# Minibinder mutations against a plasmid stabilization protein

The target is a plasmid stabilization protein from Acetobacteraceae.

Target sequence: MKLQWSAKALSDLHDLTREFESPRTAARIIQRLVAVPDVLAEFPRMGVALADFAPREVRRFIVDDYEIRYELTDAVLIVTDIFHTRQDRETFH

Starting binder: MSEEERRIAKAIDVFLRYFRGVSEEQLLELIEDLREKAGNPKAVVVLFKLFLSQAARSKEELREALEVIEMVKKRGAFKELVDLIEAKVRQ

Computed backbone of the complex, before any changes:
């Protein structure tokens, strides 16, 4: 599947770089957030479907307390949003 | 149950921990996508390492689960691993 980044997702990623106190921590997390969509392009349905967006196929994948939200079309995975989630110790979504 | 089988079962439990709270229906959909791609061992290894690193509760638990993934990779047995994961989900 081809990978694309929306303008919103790129803005989200840029905004996240300013939220960390440690440049090393920021670099590690940002590198992972950038690398994960490449894996999702190989396994596009490993993210959990967000039914509220139907009939659009929107899914989420959580890594390091950040949600990567993406939309699937026939040939393209589009990263639409990246944001911090609240940690829920009883559930992991 | 052999020690190998116990290690594999534990690695599956760690993997499924990531999907806690996900419906069985959605899990089975994810498993089918994983099965379709199980013939691409490079991508599958990266994917399992990603999930296990998020789900493991200790460095030792992560190391033990990663050892199982390396064993499965060396054997070319990812389709069999996916079958075991599906069986666990359906119980």
């Amino acid at each position: 599947m081809k990978l694309q980044w929306s303008a919103k997702a790129l803005s989200d990623l840029h905004d996240l770089t300013r939220e960390f106190e440690s440049p090393r921590t920021a670099a590690r997390i940002i590198q992972r957030l950038v690398a994960v969509p490449d894996v999702l392009a190989e396994f596009p349905r490993m993210g959990v479907a967000l039914a509220d967006f139907a009939p659009r196929e929107v899914r989420r994948f959580i890594v390091d307390d950040y949600e990567i939200r993406y939309e699937l079309t026939d040939a393209v995975l589009i990263v639409t949003d990246i944001f911090h989630t609240r940690q829920d110790r009883e559930t992991f979504h | 149950m052999s020690e190998e089988e116990r290690r594999i079962a534990k690695a599956i439990d760690v993997f499924l921990r990531y999907f806690r709270g996900v419906s069985e229906e959605q899990l089975l959909e994810l498993i089918e996508d994983l099965r379709e791609k199980a013939g691409n061992p490079k991508a599958v290894v990266v994917l399992f390492k990603l999930f296990l690193s998020q789900a493991a509760r200790s460095k030792e638990e992560l190391r033990e689960a990663l050892e199982v993934i390396e064993m499965v990779k060396k054997r070319g047995a990812f389709k069999e691993l996916v079958d075991l994961i599906e069986a666990k989900v359906r119980q």

All structures and binding outcomes here are computed predictions, not laboratory measurements.

## Around the target's Met46 and Phe61

Imagine the starting binder, which has no reliable modelled pose, with only Phe51Val in helix 3. How would its affinity compare?

Predicted affinity is far higher, making this the best design so far. Val51 just brushes the target's Met46, so the gain probably comes from removing a ring too bulky for the site.

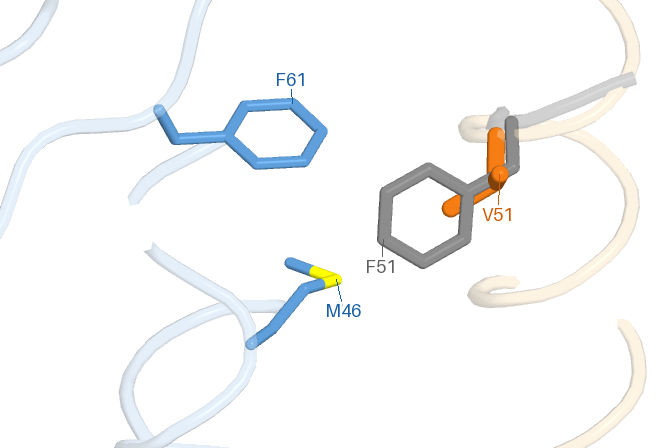
Phe51Val, with the old side chain gray, the new one orange, and the target's Met46 and Phe61 blue. In every panel, a dashed line is a polar contact in that particular model; the discussion ignores those that don't recur across predictions.

What do Phe19Arg, Glu29Arg and Ser53Thr do to binding? In helix 1, Phe19 grazes target Met46. In helix 2, Glu29 lies against target Arg45 and forms a salt bridge with Arg59. Helix 3's Ser53 has no steady contact.

They greatly impair predicted binding, leaving no dependable pose. Arg29 is plausibly repelled by the two target arginines, though this trial does not isolate it.

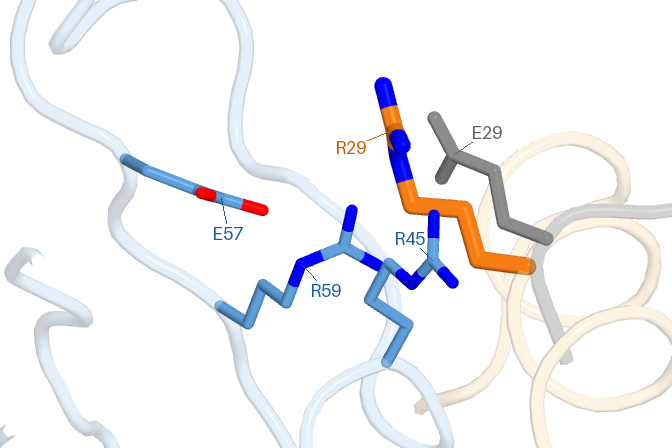
Glu29Arg overlaid on the earlier pose, near target Arg45, Glu57 and Arg59.

Is binding impaired by Gln26Leu and Asp33Tyr in helix 2 with Gln54Leu in helix 3? The original residues hydrogen-bond to the target's backbone at Ala49, Arg45 and Asp64, respectively.

Yes, severely, according to the prediction, and the binder's placement becomes uncertain. Leucine side chains cannot hydrogen-bond and tyrosine lacks aspartate's charge, so lost polar pairing is a likely cause.

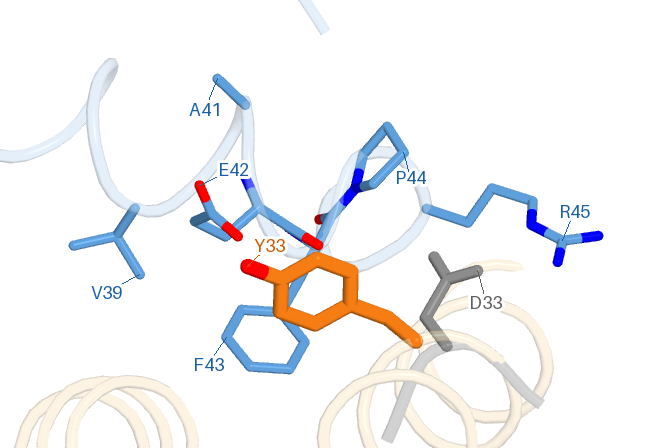
Asp33Tyr overlaid on the earlier pose, near target Phe43, Pro44 and Arg45.

Suppose the binder carries Phe19Trp, Leu50Trp and Val51Trp. How would affinity compare? Phe19 and Val51 skim target Met46, while Leu50 in helix 3 rests on target Val36, Val39 and Phe61.

Predicted affinity is far lower, with no convincing complex. The tryptophans may simply overfill this hydrophobic patch.

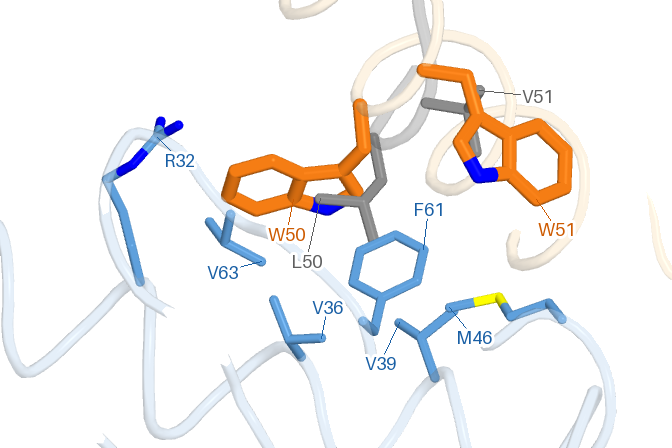
Leu50Trp and Val51Trp, with target Val36, Val39, Met46 and Phe61.

Briefly, how do Leu30Phe and Val51Ile affect binding? Leu30, in helix 2, sits against target Met46, which Val51 only just reaches.

They improve predicted binding, and both join the best design so far. Phe30 contacts target Arg45 and Met46, and Ile51 packs against target Met46 and Phe61. These modest enlargements seem to fill spare room, though either could account for the gain.

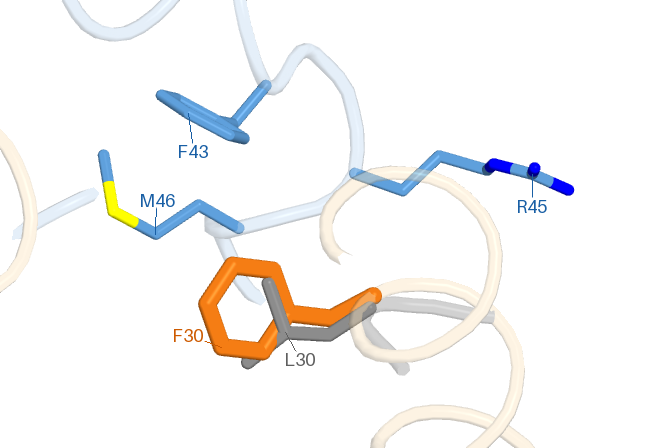
Leu30Phe beside target Phe43, Arg45 and Met46.

## Along the target's loop from Phe43 to Ala49

Is binding impaired by Glu32Gly with Leu47Tyr? Glu32 in helix 2 forms a salt bridge with target Arg45, and Leu47 in helix 3 nestles among target Val39, Phe43 and Met46.

Yes, predicted binding falls sharply, and no clear pose remains. Glycine removes a charge pair and may loosen the helix, while tyrosine may force a bulky, polar-tipped ring into a nonpolar site.

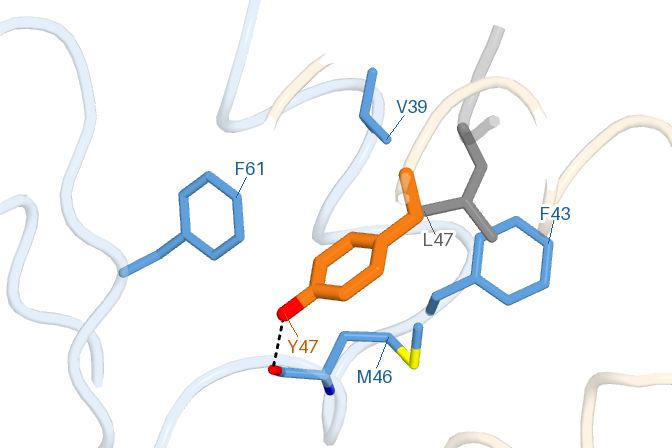
Leu47Tyr among target Val39, Phe43, Met46 and Phe61.

Picture the best design so far with Gln26Asp, Ser53Glu and Lys59Glu. How would its affinity compare? Gln26 hydrogen-bonds to the target's Ala49 backbone, Ser53 grazes target Arg32, and Lys59 in helix 4 has no steady contact.

Computed affinity is much lower, and the binding mode is unresolved. Aspartate is shorter than glutamine and lacks its hydrogen-bond donor, which may break the backbone link. The other mutations could also contribute.

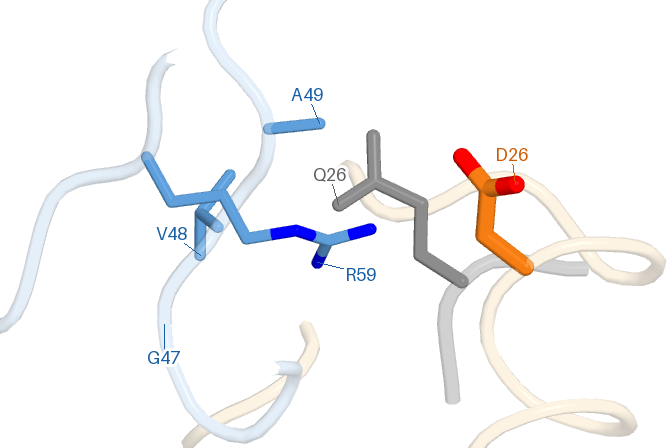
Gln26Asp near target Gly47, Val48, Ala49 and Arg59.

What does Asp33Phe alone do to binding? Asp33 lies along target Phe43, Pro44 and Arg45, holding that arginine by both a salt bridge and a hydrogen bond to its backbone.

It badly impairs predicted binding, and the binder has no settled position. This lone mutation suggests that the small carboxylate supplies polar bonds for which an aromatic ring cannot compensate, consistent with the trial containing Asp33Tyr.

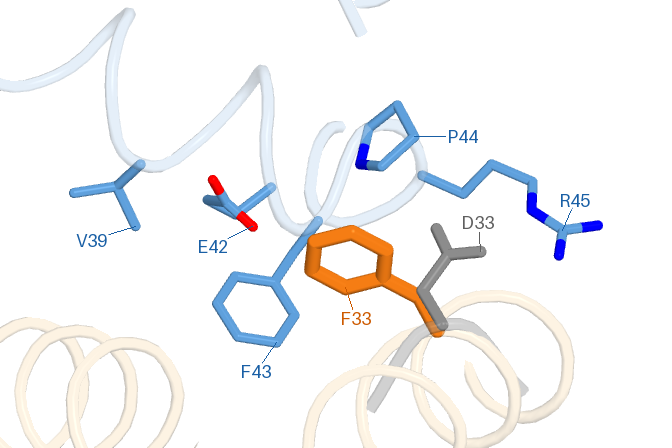
Asp33Phe overlaid on the earlier pose, near target Phe43, Pro44 and Arg45.

## The target's strand and neighboring loop

Is binding impaired by Tyr18Val in helix 1? Tyr18 leans on target Phe61 and hydrogen-bonds to the backbone of target Ile62.

No, predicted binding is roughly preserved, though the mutation is not carried forward. Val18 keeps only the Phe61 contact. Binder Gln54 trades its hydrogen bonds with target Asp64 for one to the Ile62 backbone, binder Val22 gains target Val48, and binder Leu50 loses Phe61. These shifts may cancel out.

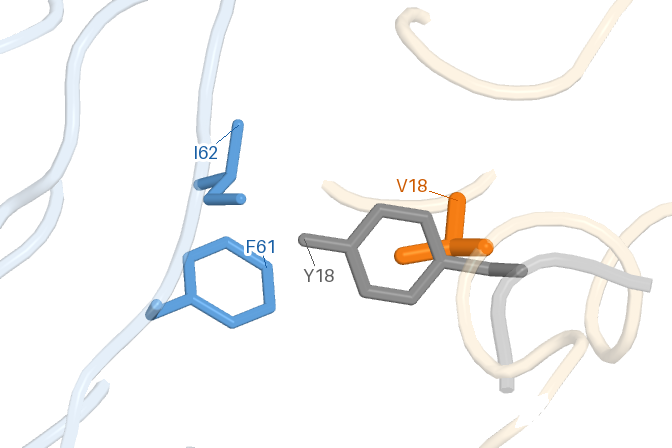
Tyr18Val beside target Phe61 and Ile62.

Imagine a version with Gln26Met, Glu32Asp and Ala43Val. How would affinity compare? Gln26 bonds to the target's Ala49 backbone, Glu32 pairs with target Arg45, and Ala43 in helix 3 touches target Phe43.

Expected affinity is far lower, with no trustworthy pose. Methionine lacks the amide, aspartate has less reach, and valine adds bulk, so any of these mild-looking mutations could be responsible.

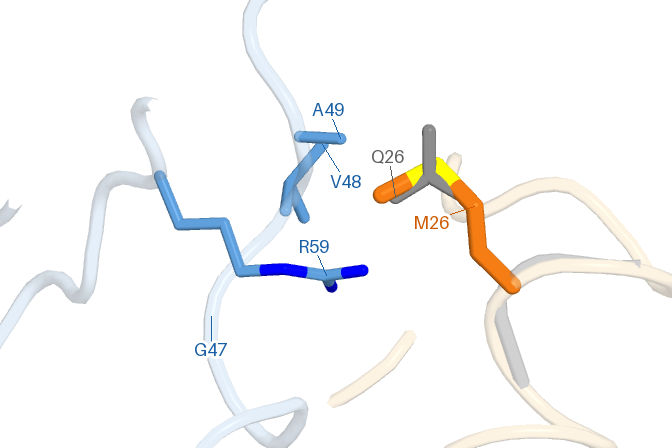
Gln26Met overlaid on the earlier pose, near target Val48 and Ala49.

What about Gln26Glu, Glu32Met and Leu34Tyr? The original residues, all in helix 2, contact target Ala49, Arg45 and Phe43, respectively.

They strongly impair modelled binding, and the new contacts cannot be read reliably. Losing the amide donor at binder position 26 or the charge at 32 may explain it, as may crowding by Tyr34.

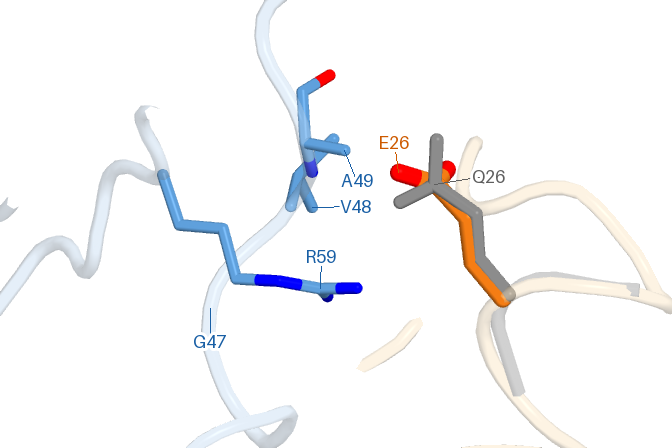
Gln26Glu overlaid on the earlier pose, near target Val48, Ala49 and Arg59.

Is binding impaired by Glu29Asp, Lys37Leu and Ile51Met? Glu29 pairs with target Arg59. Lys37, in helix 2, forms a salt bridge with target Glu42 and touches Phe43. Ile51 meets target Met46 and Phe61.

Yes, the predicted loss is large, and the complex is poorly defined. Leucine cannot keep the Glu42 bridge, aspartate may fall short of Arg59, and flexible methionine may fit less snugly than isoleucine.

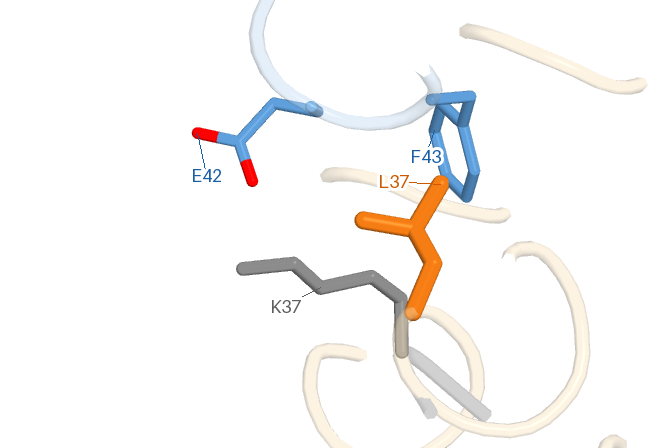
Lys37Leu overlaid on the earlier pose, near target Glu42 and Phe43.

Suppose the only mutation is Phe19Pro, replacing a ring that now rests on target Met46. How would affinity compare?

Predicted affinity is much lower, with no assured placement. Proline lacks the backbone amide hydrogen a helix uses, so it probably distorts helix 1 as well as removing the ring's contact.

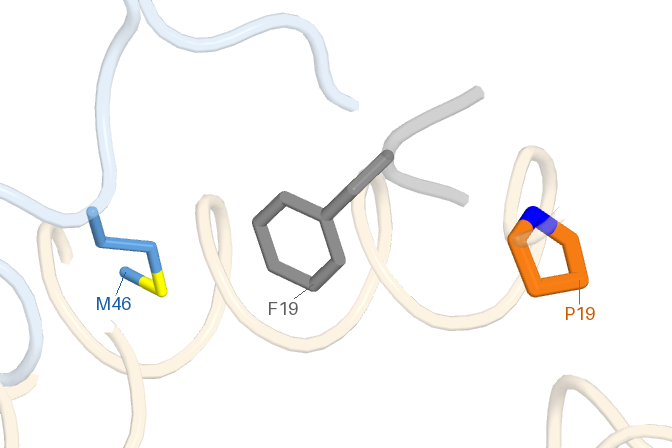
Phe19Pro overlaid on the earlier pose, beside target Met46.

Briefly, what do Tyr18Gly, Leu34Met and Val44Met do to binding? Tyr18 contacts target Phe61 and Ile62. Leu34 sits on target Phe43, which Val44 in helix 3 scarcely reaches.

They improve predicted binding, and all three enter the best design so far. Both methionines pack against target Phe43, while Gly18 has no steady contact. Binder Gln54 gains a hydrogen bond to the target's Ile62 backbone and loses one to the Asp64 side chain, and binder Leu47 leaves target Val39. Fuller packing around Phe43 is a plausible reason, but no mutation can be credited alone.

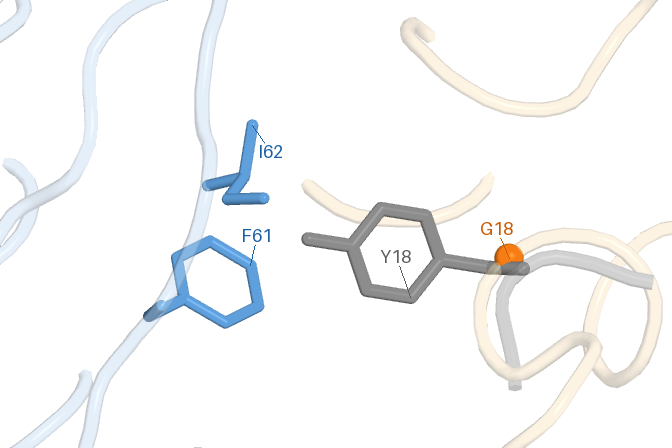
Tyr18Gly beside target Phe61 and Ile62.

## The target's backbone at Ala49, Ile62 and Asp64

Is binding impaired by Gln26Asp, Glu29Ala and Gln54Ile? Gln26 contacts target Val48 and Ala49, and Glu29 engages target Arg45 and Arg59. Gln54 touches target Val63 and hydrogen-bonds to the backbone of Ile62 and Asp64.

Yes, computed binding is far weaker, and no firm pose emerges. Polar links to both the target's loop and its strand are probably lost together.

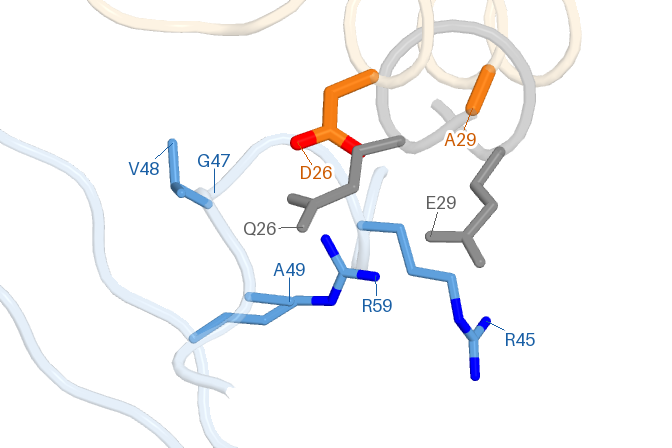
Gln26Asp and Glu29Ala near target Arg45, Val48, Ala49 and Arg59.

Imagine instead Glu29Trp with Gln54Val, replacing the partners of target Arg59 and of the target's Ile62 and Asp64 backbone. How would affinity compare?

Predicted affinity is far lower, again without a reliable pose. Tryptophan cannot form the salt bridge and valine's side chain cannot hydrogen-bond, so either loss may be to blame.

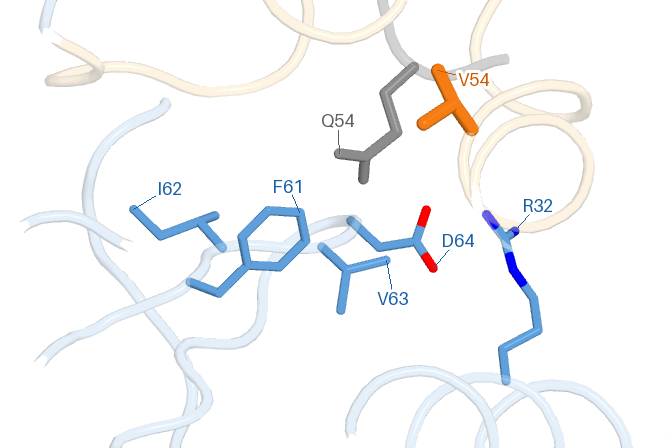
Gln54Val near target Ile62, Val63 and Asp64.

## The whole interface

Which design comes out best overall?

It carries Tyr18Gly, Leu30Phe, Leu34Met, Val44Met and Phe51Ile, and is predicted to bind far better than the start.

Its sequence: MSEEERRIAKAIDVFLRGFRGVSEEQLLEFIEDMREKAGNPKAMVVLFKLILSQAARSKEELREALEVIEMVKKRGAFKELVDLIEAKVRQ

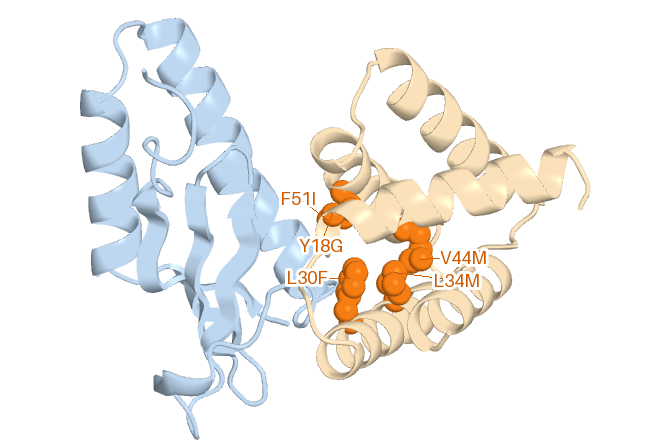
The final complex, with the target pale blue, the binder pale orange, and side chains that differ from the start as orange spheres.

What does this target want from a binder?

The predictions favor closely fitted hydrophobic side chains. The binder's Phe30, Met34, Ala43, Met44 and Leu47 surround target Phe43. Its Phe19, Phe30 and Ile51 cover target Met46, and its Leu50 and Ile51 meet target Phe61. Binder position 51 does best with a branched aliphatic residue, while position 18 needs no ring.

They also favor keeping specific polar partners: acidic Glu29, Glu32 and Asp33 for target Arg45 and Arg59, Lys37 for target Glu42, and the amides of Gln26 and Gln54 for the target's backbone. Of these, only Asp33 is tested alone, so the case for the others is less certain.

The predictions argue against aromatic rings at binder positions 33 and 51, proline at 19, and combinations that strip polar partners or crowd the hydrophobic patch.